User: Here is the target, an XRE family transcriptional regulator from Bacteroidota: MDEIYKTKAIFRIEYELIFNIKGLRGERGWSQEVLSGKMGLAENFVGKCESLDQPEKYNLRHLGILKKVFGLKSLDDFFPNGIPKDEQIVIHYKKYLRKRLTGLIRN
And here is the starting nanobody: QVQLQESGGGLVQAGGSLRLSCAASGRTYYFFADGWFRQAPGKEREFVAAVGYVSKKTYYADSVKGRFTISRDNAKNTVFLQMNSLKPEDTAVYYCAGGISVRGVTNPEKYDYWGKGTQVTVSS

Predicted complex (target, then binder):
Amino acid sequence: MDEIYKTKAIFRIEYELIFNIKGLRGERGWSQEVLSGKMGLAENFVGKCESLDQPEKYNLRHLGILKKVFGLKSLDDFFPNGIPKDEQIVIHYKKYLRKRLTGLIRN
Amino acid sequence: QVQLQESGGGLVQAGGSLRLSCAASGRTYYFFADGWFRQAPGKEREFVAAVGYVSKKTYYADSVKGRFTISRDNAKNTVFLQMNSLKPEDTAVYYCAGGISVRGVTNPEKYDYWGKGTQVTVSS
């Protein structure tokens, strides 16, 4: 089995949003597929959003759904420390040809 | 490197109060969840309390509900455990823990980082 090292430039706010939604589902013990189902979307949707090599991202409509699913009071609650800096960050991660492994590197 | 350090333990009479703190250093991001666990001699480590980073929801073991309060100060990167109405049965080493891939907050095996522990002794 081969592993490939990749990089991805992503805006900090987009990365934090993915991270924070992943944390919310993890708190409840929910898989990516369980959260996708609760959103009324394809079972692989959340997995694609959490994958750095896939184009899917959460949009405003999805945040409205997620607010209800997680029982949040406001869209601000996705960012417990406020809106992050407007900047790109570089994420280094490994990808296995048969499975994915997402890594996190911070500046 | 992430390091967690507990403080605030000590000896207290039954009915008294203590406030534990857990300071994190070397961290550039927050954990998904912060937890407190405790271990008495000869017993397995047990869940005490946890708080979700994004949700701010708090979770408590039944044995401490109504007596203990977990809170988090994001600016100080510190988690607290306020322990009131302490009982001799609360005597244990208390550990703080943090996770970046937590799946279910009560399971110690799902936390990635652990402090060294602080002793709490409650005399009768």
Where do they meet?

Model: On a helical stretch of the target around Phe19 to Glu27, and at its loop residues Pro80 and Asn81. Numbering is sequential along each chain, with no antibody scheme. All structures and outcomes here are predictions, untested by experiment.

User: How do T28I, Y30F and V105P together change binding?

Model: They erode predicted binding severely. Binder Phe30 rests on target Glu16 and Phe19, and Ile28 makes no steady contact, but Pro105 loses valine's packing on target Glu27. The pose shifts, and binder Gly104 loses its backbone hydrogen bond to target Gly26. Proline may distort CDR3, though no swap is isolated.

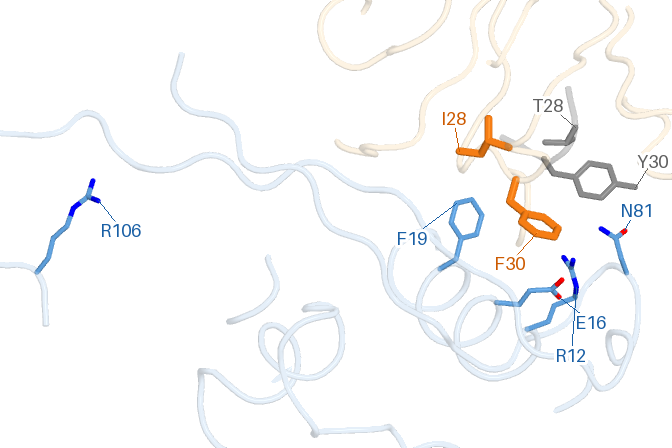
Y30F and T28I, with old side chains gray, new ones orange, and target residues including Glu16 and Phe19 blue. Dashes in these pictures mark polar contacts in a single prediction; the text goes by what most predictions agree on, which may be fewer bonds.

User: Is the variant with Y29G, Y30I and R103K favourable or unfavourable?

Model: Unfavourable, by prediction. Binder Ile30 packs on target Phe19, but Lys103 only grazes target Gly29, where arginine packs. Binder position 29 has no steady contact either way, though glycine might loosen CDR1.

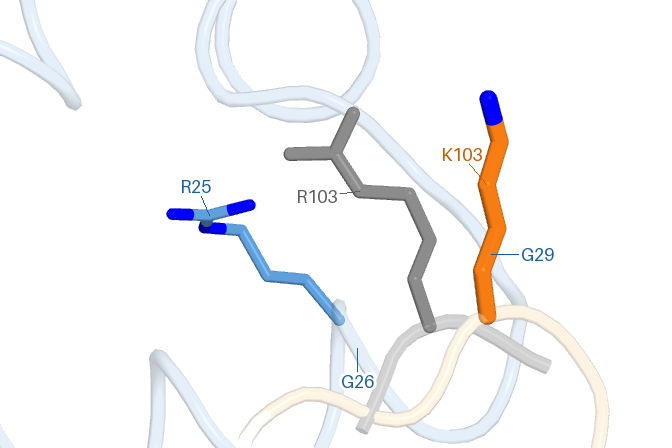
R103K beside target Arg25, Gly26 and Gly29.

User: Does binding survive Y29F, F32L and V54P intact?

Model: No, it is predicted to weaken sharply, with no reliable pose. In the starting design, binder Phe32 lies on target Phe19, Lys22 and Gly23, and Val54 on target Asn20, Leu24 and Pro80. Disturbing either patch could be responsible.

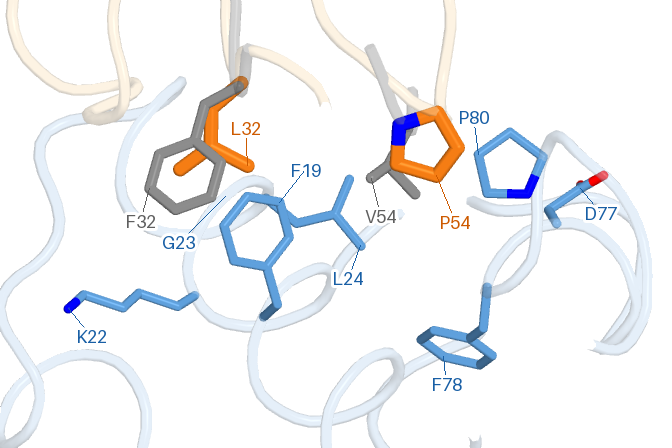
V54P and F32L overlaid on the starting pose, near target Phe19, Gly23, Leu24 and Pro80.

User: True or false: T28D, Y29F and F32N change binding very little.

Model: False; predicted binding improves, making this the best design so far. Binder Asp28, replacing an unengaged threonine, forms a salt bridge and backbone hydrogen bond with Arg106 in the target's tail, which binder Phe29 also brushes. The smaller Asn32 keeps phenylalanine's contact with target Gly23. The charge pairing plausibly helps, but the three swaps share the credit.

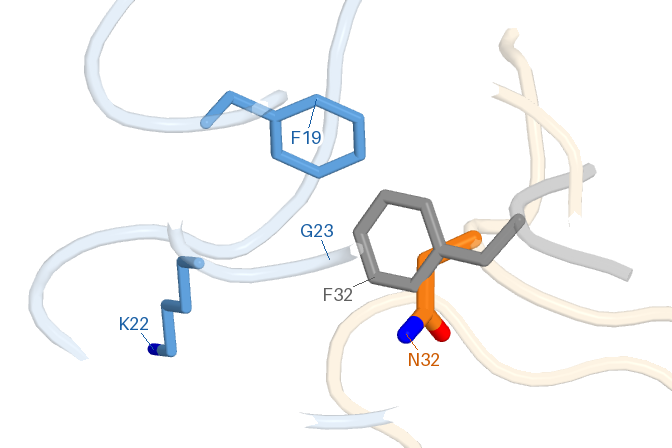
F32N beside target Phe19, Lys22 and Gly23.

User: True or false: with I100D added, the nanobody no longer binds as well.

Model: False; it is predicted to bind better, and the swap stays. Binder position 100 moves from the target's tail residues Thr102 and Gly103 to its Phe19. Binder Tyr30 loses its tail contacts and a hydrogen bond to target Asn81, while binder Phe29 settles on target Tyr15, Glu16 and Phe19. Aspartate is an odd partner for an aromatic ring, so the benefit may come from this rearrangement.

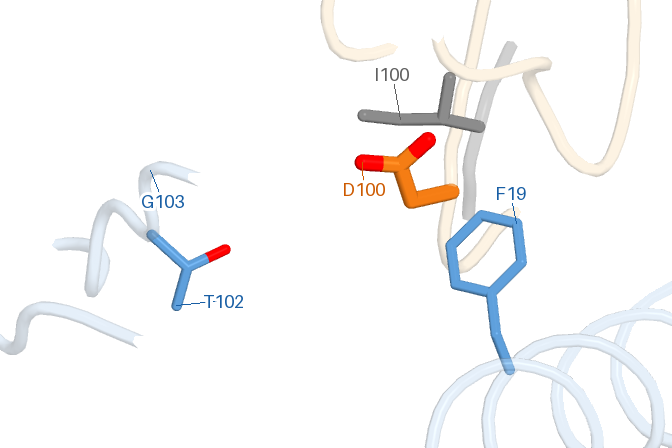
I100D with target Phe19, Thr102 and Gly103.

User: What do G52A, V102G and R103S do to binding?

Model: They boost it in the prediction, and all three are carried forward. Binder Ala52 packs on target Glu27, which glycine only skims, and Ser103 sits on target Gly26, whereas arginine reaches target Ser31. Gly102, like valine, makes little contact. Binder Tyr30 gains target Glu16, while Tyr59 loses its hydrogen bond to target Glu27. Small side chains may fit this helix more closely.

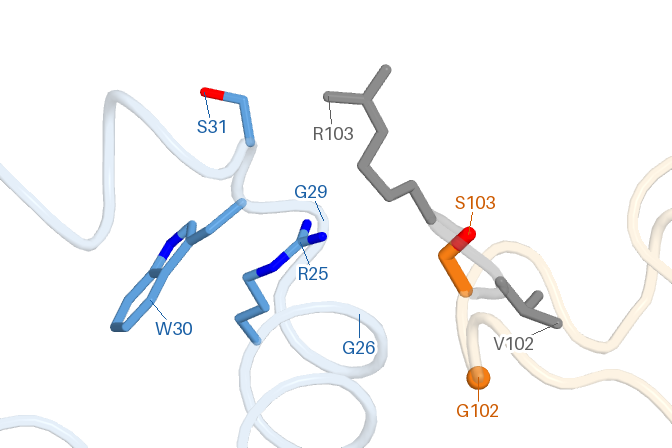
R103S and V102G near target Gly26, Gly29 and Ser31.

User: Is Y59R favourable or unfavourable?

Model: Neither; it looks neutral in the model and is not kept. Binder Tyr59 now only grazes target Glu27, and arginine finds no steady partner despite the opposite charge. Binder Ser55 gains a backbone hydrogen bond to that glutamate without evident benefit.

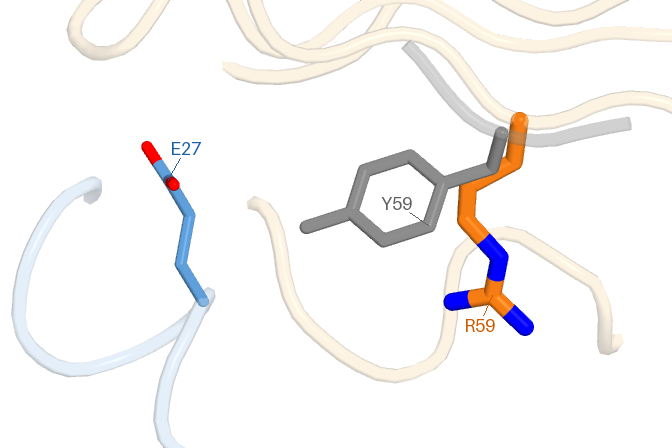
Y59R near target Glu27.

User: Does binding survive Y53F intact?

Model: Yes, predicted binding is about the same, and tyrosine stays. Binder Phe53 gives up the hydrogen bond to target Asn81 but packs on both Pro80 and Asn81, suggesting the hydroxyl is dispensable.

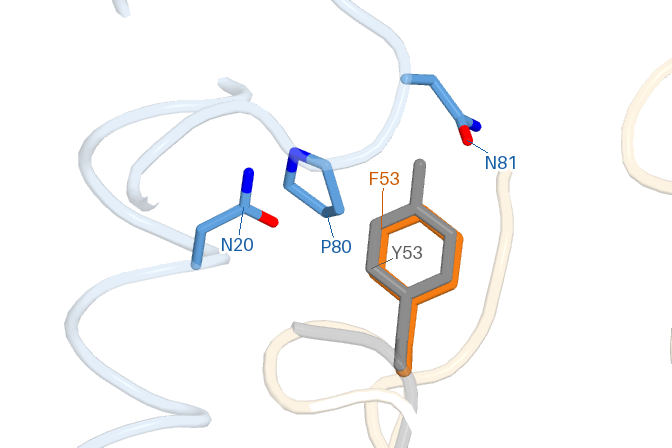
Y53F beside target Asn20, Pro80 and Asn81.

User: True or false: Y53F, V54I and K57Y together change binding very little.

Model: False; predicted binding deteriorates greatly. The pose shifts, binder positions 53 and 54 both leave target Pro80, and Tyr57 lacks even lysine's slight touch on target Glu27. Since Y53F alone is tolerated, suspicion falls on the other swaps or the combination.

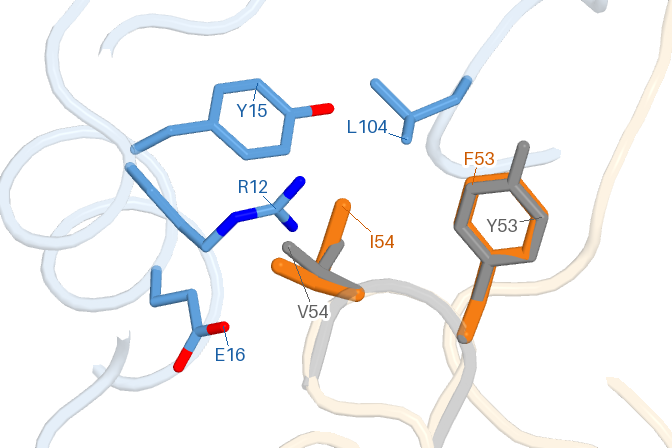
V54I and Y53F, with the earlier binder overlaid on the variant's pose, near target Arg12, Tyr15 and Glu16.

User: True or false: with F29Y, Y53D and K56V, the nanobody binds less well than the best design so far.

Model: True, far less well by prediction, and no dependable pose emerges. Binder Lys56 has little contact to lose, but Asp53 removes the ring lying on target Pro80, and Tyr29 adds a hydroxyl where phenylalanine meets target Tyr15, Glu16 and Phe19. Either could be costly.

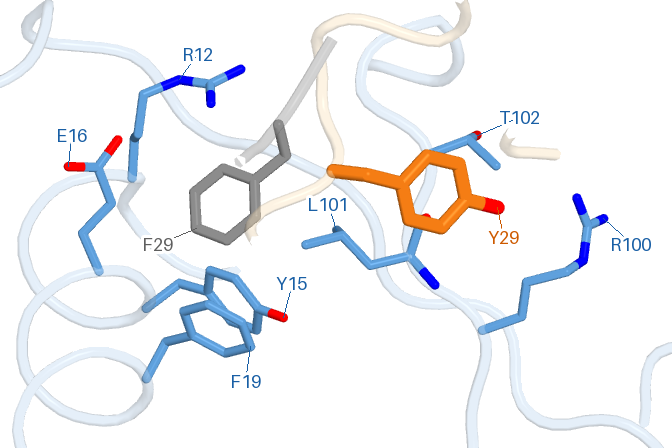
F29Y overlaid on the earlier pose, near target Tyr15, Glu16 and Phe19.

User: How does S101W change binding?

Model: It erodes predicted binding. Binder Trp101 packs on target Lys22 and Gly26, which serine only brushes, and binder Tyr59 regains its hydrogen bond to target Glu27. These added contacts don't explain the decline; the bulky ring may strain CDR3.

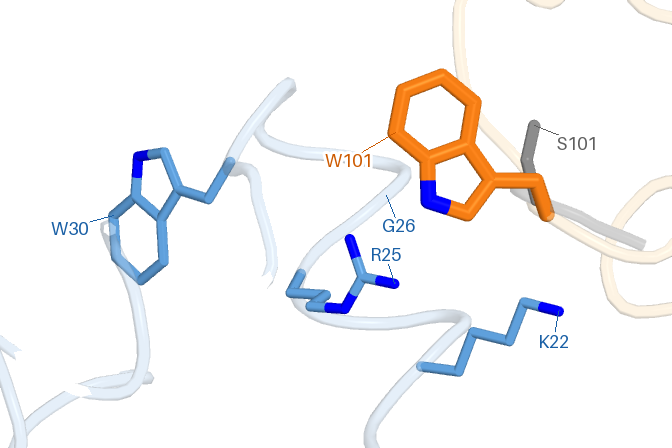
S101W beside target Lys22, Arg25, Gly26 and Trp30.

User: Is V54H favourable or unfavourable?

Model: Strongly unfavourable in the prediction, which cannot place the binder with confidence. Binder Val54 nestles among target Asn20, Leu24 and Pro80. Histidine is larger and more polar, and probably fits this partly hydrophobic spot poorly.

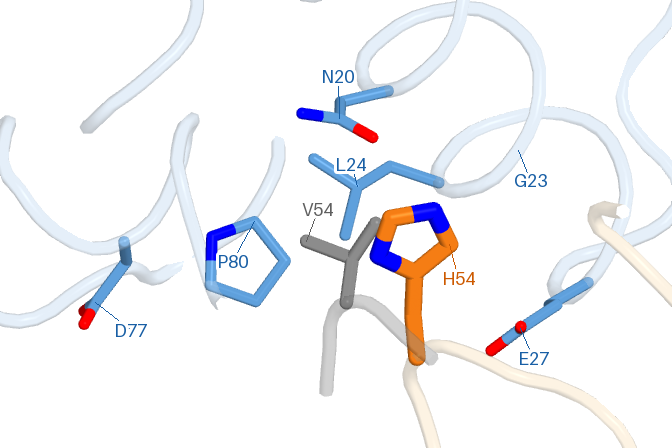
V54H among target Asn20, Leu24, Asp77 and Pro80.

User: Does binding survive S55R, D100W and G102R intact?

Model: No, predicted binding falls steeply and the pose becomes uncertain. In the best design so far, binder Ser55 hydrogen-bonds to target Glu27, Asp100 touches target Phe19, and Gly102 skims target Gly26 and Glu27. Three large replacements may overcrowd the helix face.

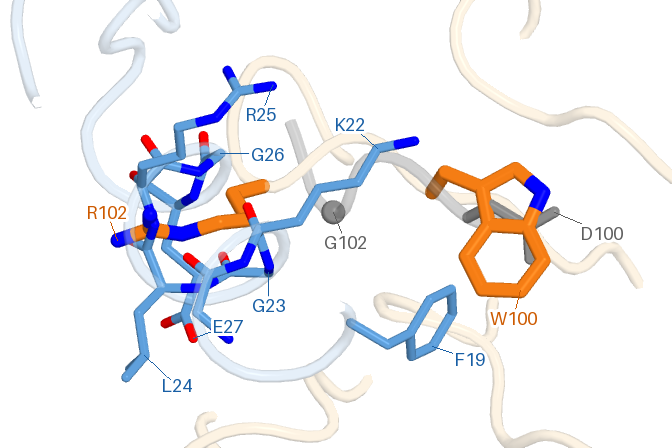
D100W and G102R overlaid on the earlier pose, along target Phe19 and Ile21 to Glu27.

User: True or false: Y30R, D100L and S101T change binding very little.

Model: False; modelled binding deteriorates markedly. Binder Tyr30 packs on target Glu16, Phe19 and Asn20 and hydrogen-bonds to Asn20, whereas arginine keeps only Phe19. The pose shifts, binder Leu100 and Phe29 both leave target Phe19, and Thr101 has no steady contact. The aromatic cluster seems to come apart, though no one swap can be blamed.

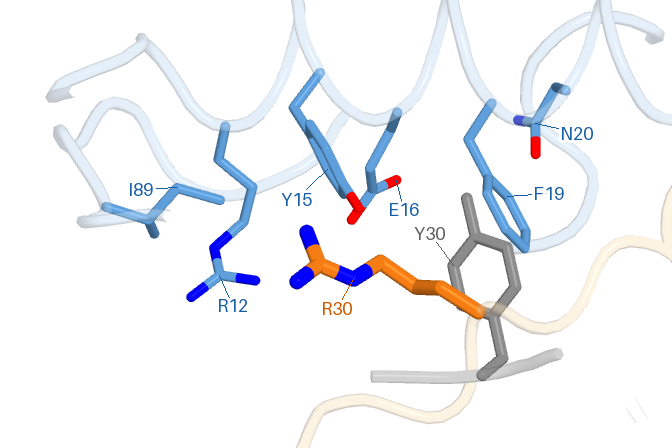
Y30R near target Glu16, Phe19 and Asn20.

User: True or false: with F31Y, V54L and S55T, the nanobody no longer binds as well.

Model: True; it is expected to bind much less well, with no trustworthy pose. Each swap enlarges a binder residue: Phe31 at the edge of target Phe19, Val54 against target Leu24 and Pro80, and Ser55 at target Glu27. Crowding at position 54 would fit the earlier variants, but is not isolated here.

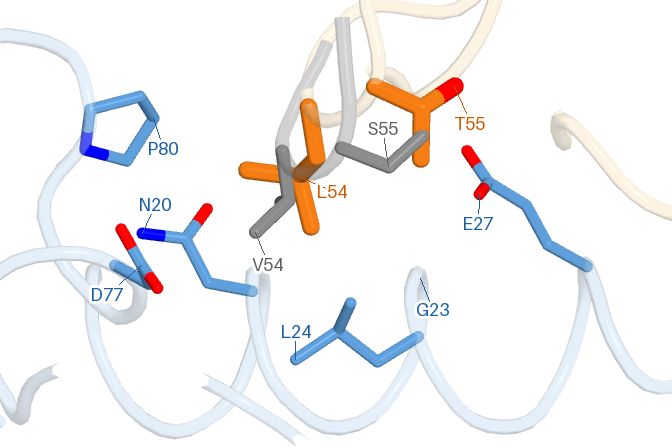
V54L and S55T near target Leu24, Glu27 and Pro80.

User: What does F31D do to binding?

Model: It erodes predicted binding heavily. Either side chain only grazes target Phe19, yet the pose shifts. Despite new hydrogen bonds elsewhere, binder Tyr30, Asn74 and Ser103 lose their packing on target Glu16, Asn81 and Gly26, respectively. Phe31 may support the shape of CDR1.

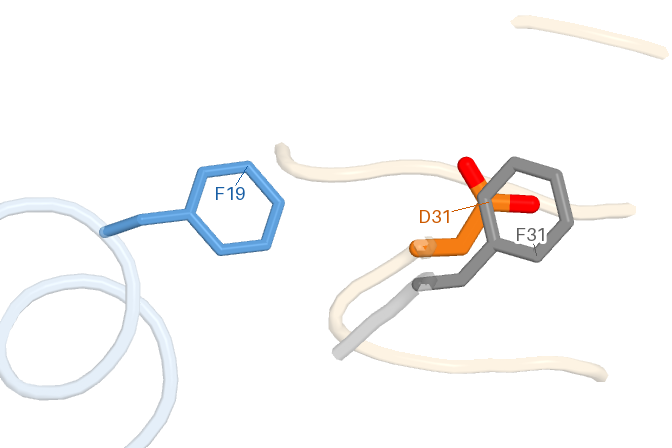
F31D beside target Phe19.

User: Which design comes out best overall?

Model: The one carrying T28D, Y29F, F32N, G52A, I100D, V102G and R103S. Its modelled interface is confident, and its predicted binding is far better than at the start: QVQLQESGGGLVQAGGSLRLSCAASGRDFYFNADGWFRQAPGKEREFVAAVAYVSKKTYYADSVKGRFTISRDNAKNTVFLQMNSLKPEDTAVYYCAGGDSGSGVTNPEKYDYWGKGTQVTVSS

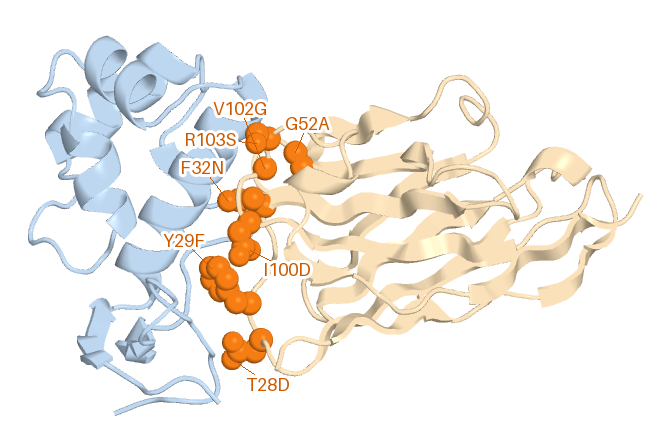
The final complex, with the target pale blue, the binder pale orange and changed side chains as orange spheres.

User: What does this target want from a binder?

Model: The predictions favor aromatic rings at binder positions 29 and 30, covering target Tyr15, Glu16, Phe19 and Asn20, with binder Asn32 and Asp100 also against target Phe19. At target Pro80 they favor tyrosine or phenylalanine at binder position 53 and compact, hydrophobic valine at 54, while framework Asn74 hydrogen-bonds to target Asn81. Around target Gly26 and Glu27 they favor small binder residues: Ala52, hydrogen-bonding Ser55, Gly102 and Ser103. Several of these preferences rest on combined swaps.

The clearest things to avoid in the binder are histidine at 54, tryptophan at 101 and aspartate at 31, each predicted to weaken binding on its own. Every variant replacing Val54 fares much worse, and Phe31 seems worth keeping even though it scarcely meets the target.